Student: An arginine stands out among the aromatic residues at this site on the C-terminal domain of a Paenibacillus transcriptional regulatory protein. The binder is a nanobody, numbered sequentially along its chain.

Target: MIQTSMMRREEPGDYLIIKLGEEVWFYESGYFIVRGAQRSFLTITEARLFHLFLQRPNERIFIEELIEHLERFSPCAFTEQNVYVHINRIRKKIEENPKQPRLLLNTRPGYLLSIEERGG

Starting nanobody: EVQLVESGGGLVQPGGSLRLSCTTSTSDVRILLMGWYRQAPGKQRELVASIIGFGGTYYADSMKGRFTISRDNARNTVFLEMNNLTTEDTAVYYCNAFIIPRGQPPQEYWGQGTQVTVSS

Co-folded model of the target and the binder:
């Protein structure tokens, strides 16, 4: 279940829109991101990783858990460096400054998606 | 096939106003994002404004306060109200949309463009 507390809009049909931050929107159908003037899509691997953060917003997800999650979808072993590469790619799409993230944050150990949650 | 049809361009004096509209050619589509870009001779195309399916707007910094984007969801139409026009606003204005065609992933569409000329 993917729910957030900031703003969640359901449109007719089969997709959801999630507000990630100021002028940053994510469309679950097709993994489409709108950030101000920029538009991008997440790759399948990026989307699988990002979906875990959307299920547990504002919660630290340990690096080992991220690795295990990715390995459920691929026969390849993943390292912490592989996770870092994918995190950085996601940041380039959702952050105003990927080098100073405000949404997808470093936490020791692991990462956290910081967004406003809808109450309840 | 989906087509975007612009209207409302033309010749206007400095200080004048114009209202552009853009309508999809078919009603059996889901529209994620609509917006307006413009391109003056010899310049790169730039985003003017965009609007998500249910009301969130974005404006390029130079357009804030003079231009207003709005949407009529019942008619799948987006409008750009342009006020206090100057000769620097002379450009071809293009409607842009990200739309989910039936049975397909989201795709980007462009209109043919409508000329706005601001001249005394």
């Amino acid at each position: 279940m993917i729910q957030t507390s900031m703003m969640r809009r359901e449109e007719p049909g089969d997709y959801l829109i999630i507000k990630l931050g100021e002028e940053v929107w994510f469309y679950e159908s097709g993994y489409f991101i709108v950030r101000g003037a920029q538009r991008s899509f997440l790759t399948i691997t990026e989307a699988r990783l990002f979906h875990l953060f959307l299920q547990r917003p504002n919660e630290r997800i340990f690096i080992e858990e991220l690795i295990e999650h990715l390995e459920r979808f691929s026969p390849c072993a993943f390292t912490e460096q592989n996770v870092y590469v994918h995190i950085n790619r996601i940041r380039k799409k959702i952050e105003e400054n990927p080098k100073q993230p405000r949404l997808l944050l470093n936490t020791r150990p692991g990462y956290l998606l910081s967004i406003e949650e809808r109450g309840g | 096939e989906v087509q975007l049809v612009e209207s409302g361009g033309g010749l206007v004096q400095p200080g004048g106003s114009l209202r552009l509209s853009c309508t999809t050619s078919t009603s059996d589509v889901r529209i994620l994002l609509m917006g307006w870009y413009r391109q003056a001779p010899g310049k790169q195309r730039e985003l003017v404004a965009s609007i998500i399916g249910f009301g969130g707007t974005y404006y390029a910094d130079s357009m804030k306060g003079r231009f207003t984007i709005s949407r009529d969801n019942a008619r799948n139409t987006v409008f750009l109200e342009m006020n206090n026009l100057t000769t620097e606003d002379t450009a071809v204005y293009y409607c842009n949309a990200f739309i989910i065609p039936r049975g397909q992933p989201p795709q980007e569409y462009w209109g043919q463009g409508t000329q706005v000329t601001v001249s005394s």

Tutor: That is the target's Arg39. Every structure here is modelled, and binding effects are predicted from those interfaces, not measured.

Student: Is the nanobody's Ile100Val/Pro106Ile variant predicted to bind worse?

Tutor: No, better, so it becomes the current lead. In CDR3, Val100 keeps the contact with target Tyr15, while Ile106 stays against target Phe41 and trades Gly30 for Phe32. Binder Leu32 loses Phe32. A branched hydrocarbon may suit these rings, but neither edit can claim the gain alone.

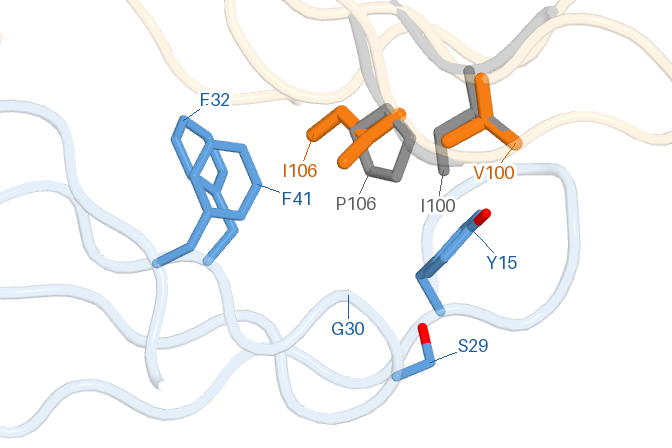
Ile100Val/Pro106Ile near target Tyr15, Gly30, Phe32 and Phe41, with old side chains gray, new ones orange and target residues blue. Throughout, dashed lines are the polar contacts of just the one model drawn; the text goes by what most predictions agree on, which may be fewer bonds.

Student: Is Gly56Ala a predicted improvement on the current lead?

Tutor: Yes, and it carries forward. This CDR2 glycine has no lasting contact, whereas alanine's methyl meets target Trp25, probably burying a little more nonpolar surface.

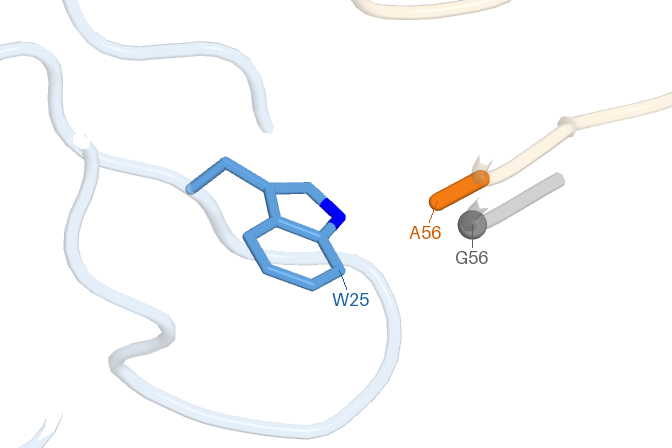
Gly56Ala beside target Trp25.

Student: Consider Ile31Ala/Ser50Thr. Does it raise, lower or preserve predicted binding?

Tutor: It lowers it, so both edits are dropped. In CDR1, neither residue at 31 steadily touches the target; in CDR2, threonine keeps serine's hydrogen bond to target Arg39. The contacts don't explain the loss.

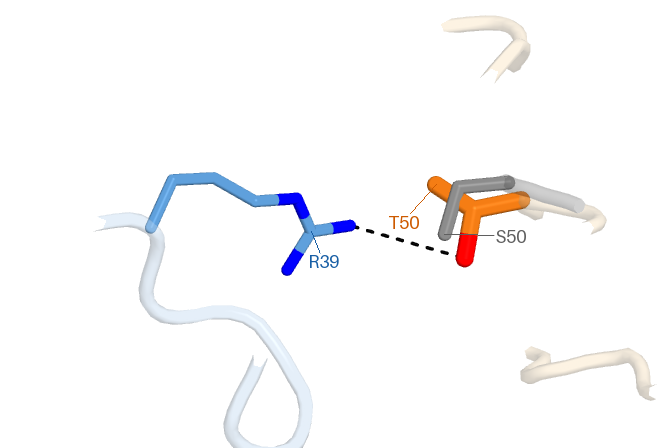
Ser50Thr beside target Arg39.

Student: Up, down or flat: computed binding after Ser50Gln/Val100Ile?

Tutor: Sharply down, with no reliable binding pose. Ser50's bond to target Arg39 and Val100's contact with Tyr15 have no clear replacements. The starting design accommodates Ile100, so the longer glutamine is the likelier cause, though it isn't isolated.

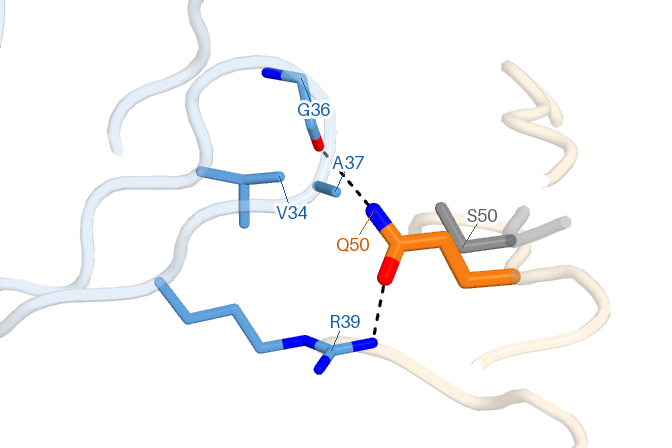
Ser50Gln near target Val34, Gly36, Ala37 and Arg39.

Student: Would Phe98Tyr disrupt binding in the model?

Tutor: No, it looks undisturbed. This CDR3 ring still lies against target Phe32 and Arg39, and tyrosine also reaches Phe41. The hydroxyl brings no clear benefit, so Phe98 stays.

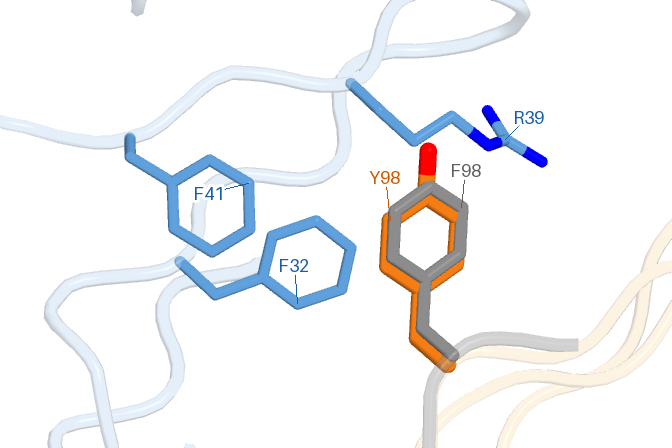
Phe98Tyr among target Phe32, Arg39 and Phe41.

Student: Is Leu32Asn/Ser50Trp bad news for predicted binding?

Tutor: Yes, it suffers badly, and the binder's placement becomes uncertain. CDR1's Leu32 normally rests on target Tyr15 and Tyr27, with a backbone hydrogen bond to the latter. Polar asparagine may suit those rings poorly, or tryptophan may crowd Arg39.

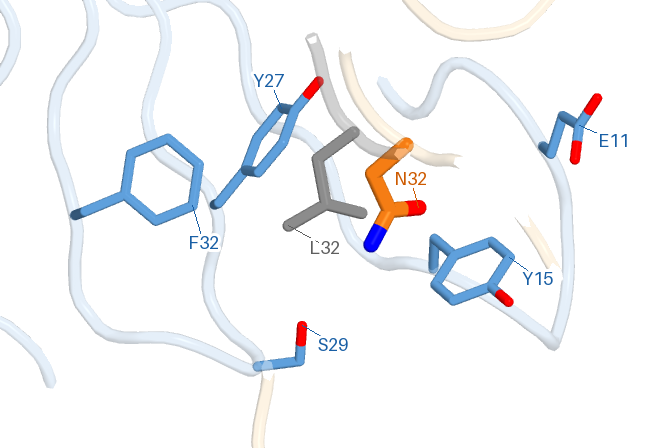
Leu32Asn near target Tyr15, Tyr27 and Phe32.

Student: Is the Ile31Lys variant expected to bind worse?

Tutor: Yes, far worse, with no dependable pose. Ile31 has no steady target contact to lose, so it may instead support CDR1's shape in a way charged lysine cannot.

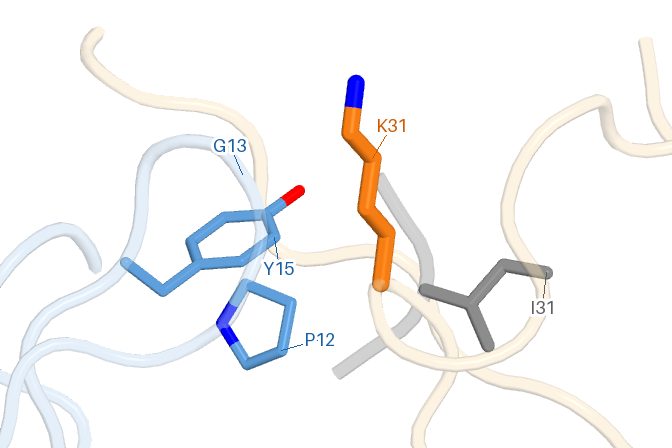
Ile31Lys near target Pro12, Gly13 and Tyr15.

Student: Does Pro101Arg improve on the current lead in the predictions?

Tutor: Yes, and it is kept. Neither residue holds a target contact, but binder Ile106 now touches target Gly30. Removing proline's constraint may let CDR3 settle differently.

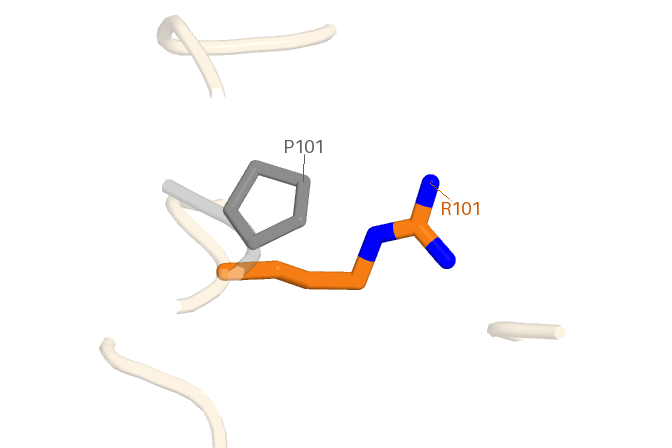
Pro101Arg, with no target residue close enough to be drawn.

Student: Take Leu32Met. Is modelled binding raised, lowered or preserved?

Tutor: Lowered, by a lot. Methionine retains the contacts with target Tyr15 and Tyr27, backbone bond included, while binder Ile106 loses Gly30. That hardly explains so large a fall; perhaps a flexible, unbranched chain fits less snugly.

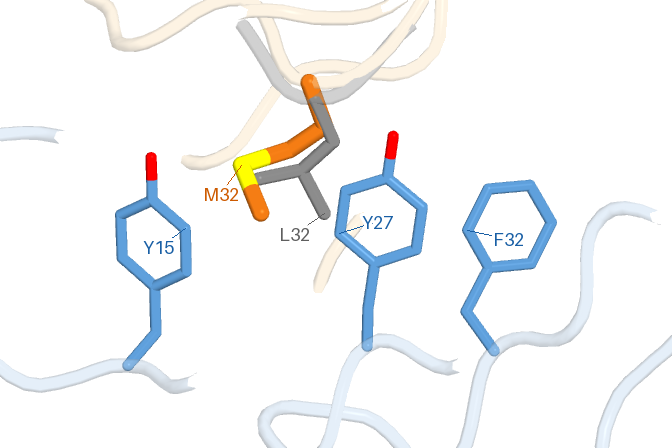
Leu32Met beside target Tyr15, Tyr27 and Phe32.

Student: After Tyr58Gln, is predicted binding up, down or flat?

Tutor: Far down, and no convincing pose emerges. CDR2's Tyr58 covers target Glu23, Gly36 and Ala37. Glutamine can hydrogen-bond, but presumably cannot replace a broad ring against that loop surface.

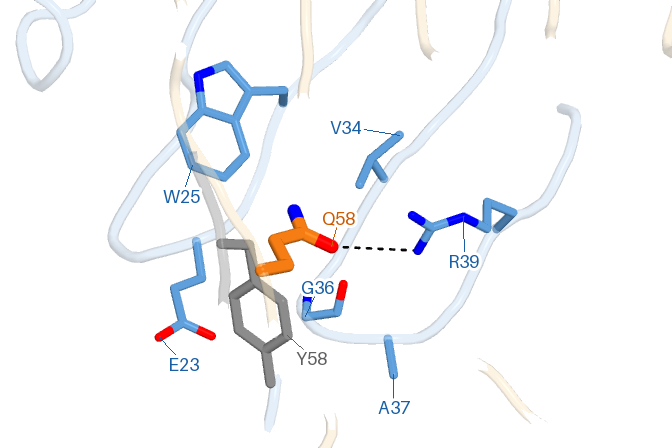
Tyr58Gln near target Glu23, Gly36 and Ala37.

Student: Is Phe54Leu expected to disrupt binding?

Tutor: No, it is about unchanged, and Phe54 stays. In CDR2, phenylalanine touches target Arg9, Glu11 and Ile17. Leucine gives up only Arg9, suggesting that the ring is dispensable.

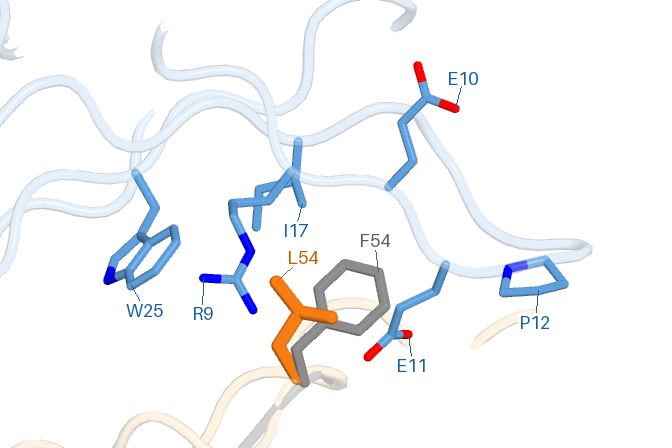
Phe54Leu near target Arg9, Glu11 and Ile17.

Student: Does the model make Tyr58Gly bad news?

Tutor: Yes, predicted binding drops steeply, without a trustworthy pose. Glycine leaves no side chain to cover target Glu23, Gly36 and Ala37. Together with glutamine, this suggests that the tyrosine anchors this edge.

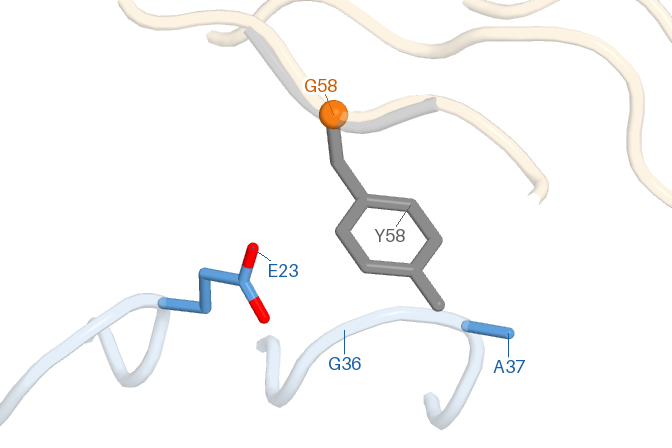
Tyr58Gly laid onto the earlier design's pose, beside target Glu23, Gly36 and Ala37.

Student: Is the Phe54Pro variant predicted to bind worse?

Tutor: No, better, making it the current lead. Proline leaves target Arg9 and Glu11, keeps Ile17 and gains Trp25. Binder Ile52 adds target Val34, and binder Gly53 forms a backbone hydrogen bond to Tyr27. Proline may shape CDR2 to fit these strands more closely.

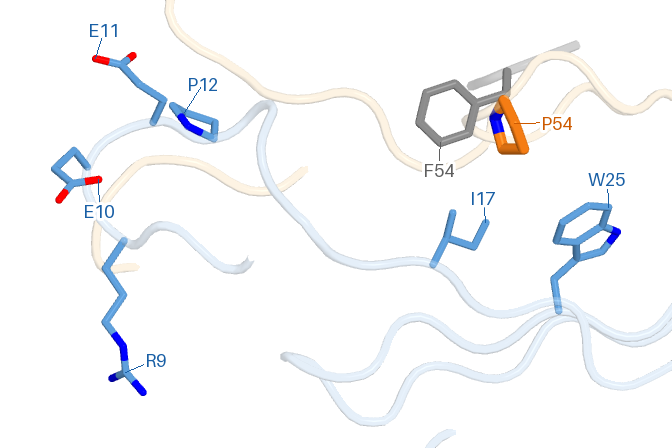
Phe54Pro near target Arg9, Glu11, Ile17 and Trp25.

Student: Is Leu32Ile a computed improvement?

Tutor: No, roughly equal, so leucine stays. Isoleucine adds target Ile17 and Phe32 to Tyr15 and Tyr27, but loses the backbone bond. Binder Ile52 and Gly53 also let go of Tyr27, while Ile106 gains it and Val100 moves there from Tyr15. These changes seem to cancel.

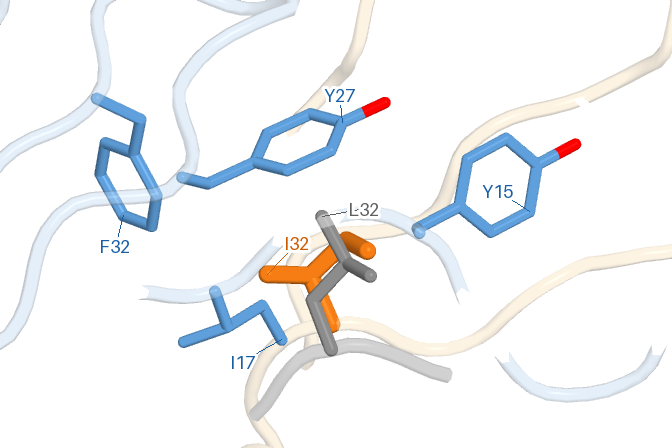
Leu32Ile among target Tyr15, Ile17, Tyr27 and Phe32.

Student: Consider Ile106Tyr. Does it raise, lower or preserve expected binding?

Tutor: It lowers it greatly. Tyrosine keeps target Phe32 and Phe41 but loses Tyr15 and Gly30. The pose shifts, pulling binder Leu33 and Ile52 off target Val34, and Ile52 off Ile17. The ring is probably too bulky here.

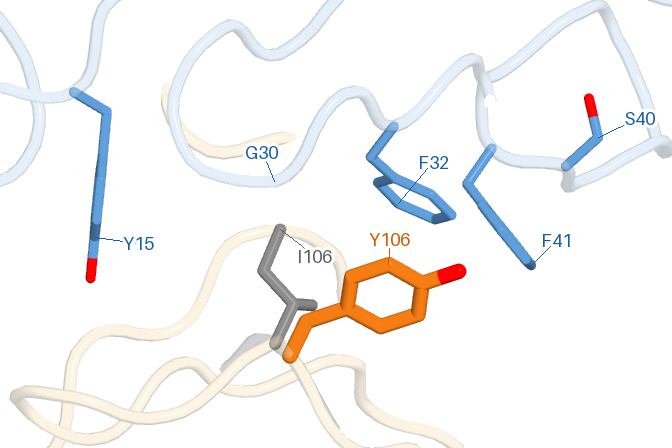
Ile106Tyr near target Tyr15, Gly30, Phe32 and Phe41.

Student: Up, down or flat for Leu32Trp in the model?

Tutor: Steeply down. Tryptophan touches target Ile17 and Tyr27 but gives up Tyr15 and the backbone bond. Binder Ile52 and Gly53 lose Tyr27, and Leu33 loses Val34. Isoleucine tolerates similar losses at Tyr27, so size and shape are the likelier problem.

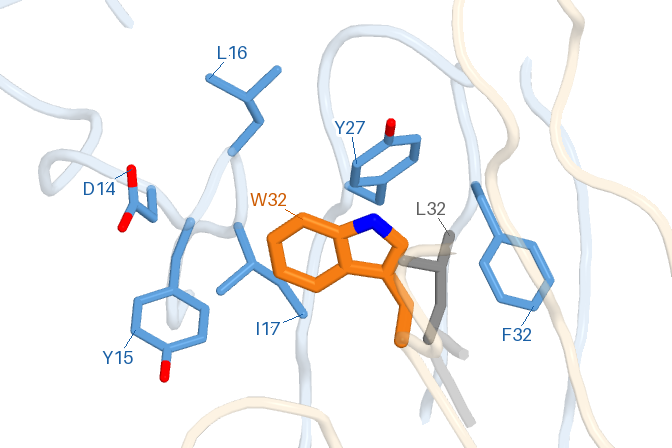
Leu32Trp near target Tyr15, Ile17, Tyr27 and Phe32.

Student: Which design comes out best overall?

Tutor: The one carrying Phe54Pro/Gly56Ala/Ile100Val/Pro101Arg/Pro106Ile. It has a confidently modelled interface and is predicted to bind far better than the start.

Its sequence: EVQLVESGGGLVQPGGSLRLSCTTSTSDVRILLMGWYRQAPGKQRELVASIIGPGATYYADSMKGRFTISRDNARNTVFLEMNNLTTEDTAVYYCNAFIVRRGQPIQEYWGQGTQVTVSS

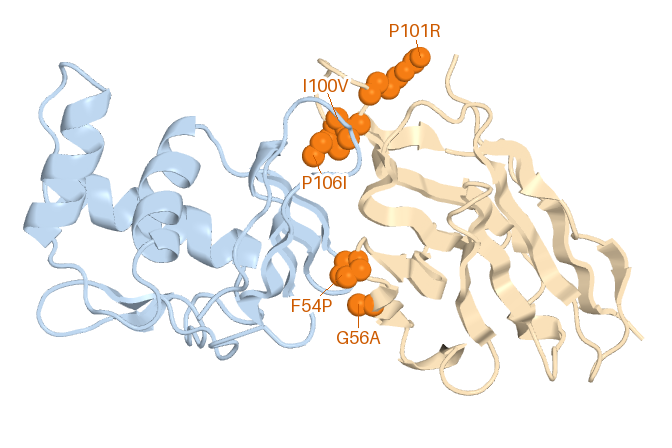
The final complex, with the target pale blue, the binder pale orange and side chains that differ from the start as orange spheres.

Student: What does this target want from a binder?

Tutor: The predictions favor compact nonpolar side chains against its aromatics: leucine or isoleucine at binder position 32 on Tyr15 and Tyr27, Val100 on Tyr15, and Ile106 against Phe32 and Phe41. Around target Ile17 and Trp25, they favor Pro54 and Ala56 alongside the unchanged Ile52, with Gly53's backbone bonded to Tyr27.

Binder rings suit position 58, where tyrosine covers target Glu23, Gly36 and Ala37, and position 98, where phenylalanine or tyrosine meets Phe32 and Arg39. That arginine also touches binder Leu33 and hydrogen-bonds to Ser50 and framework Tyr37.

The predictions favor keeping Ile31 and Arg101 despite their lack of steady contacts. They argue against methionine or tryptophan at 32, tyrosine at 106, lysine at 31 and glutamine or glycine at 58. Enlarging Ser50 also looks risky, though that evidence comes only from paired edits.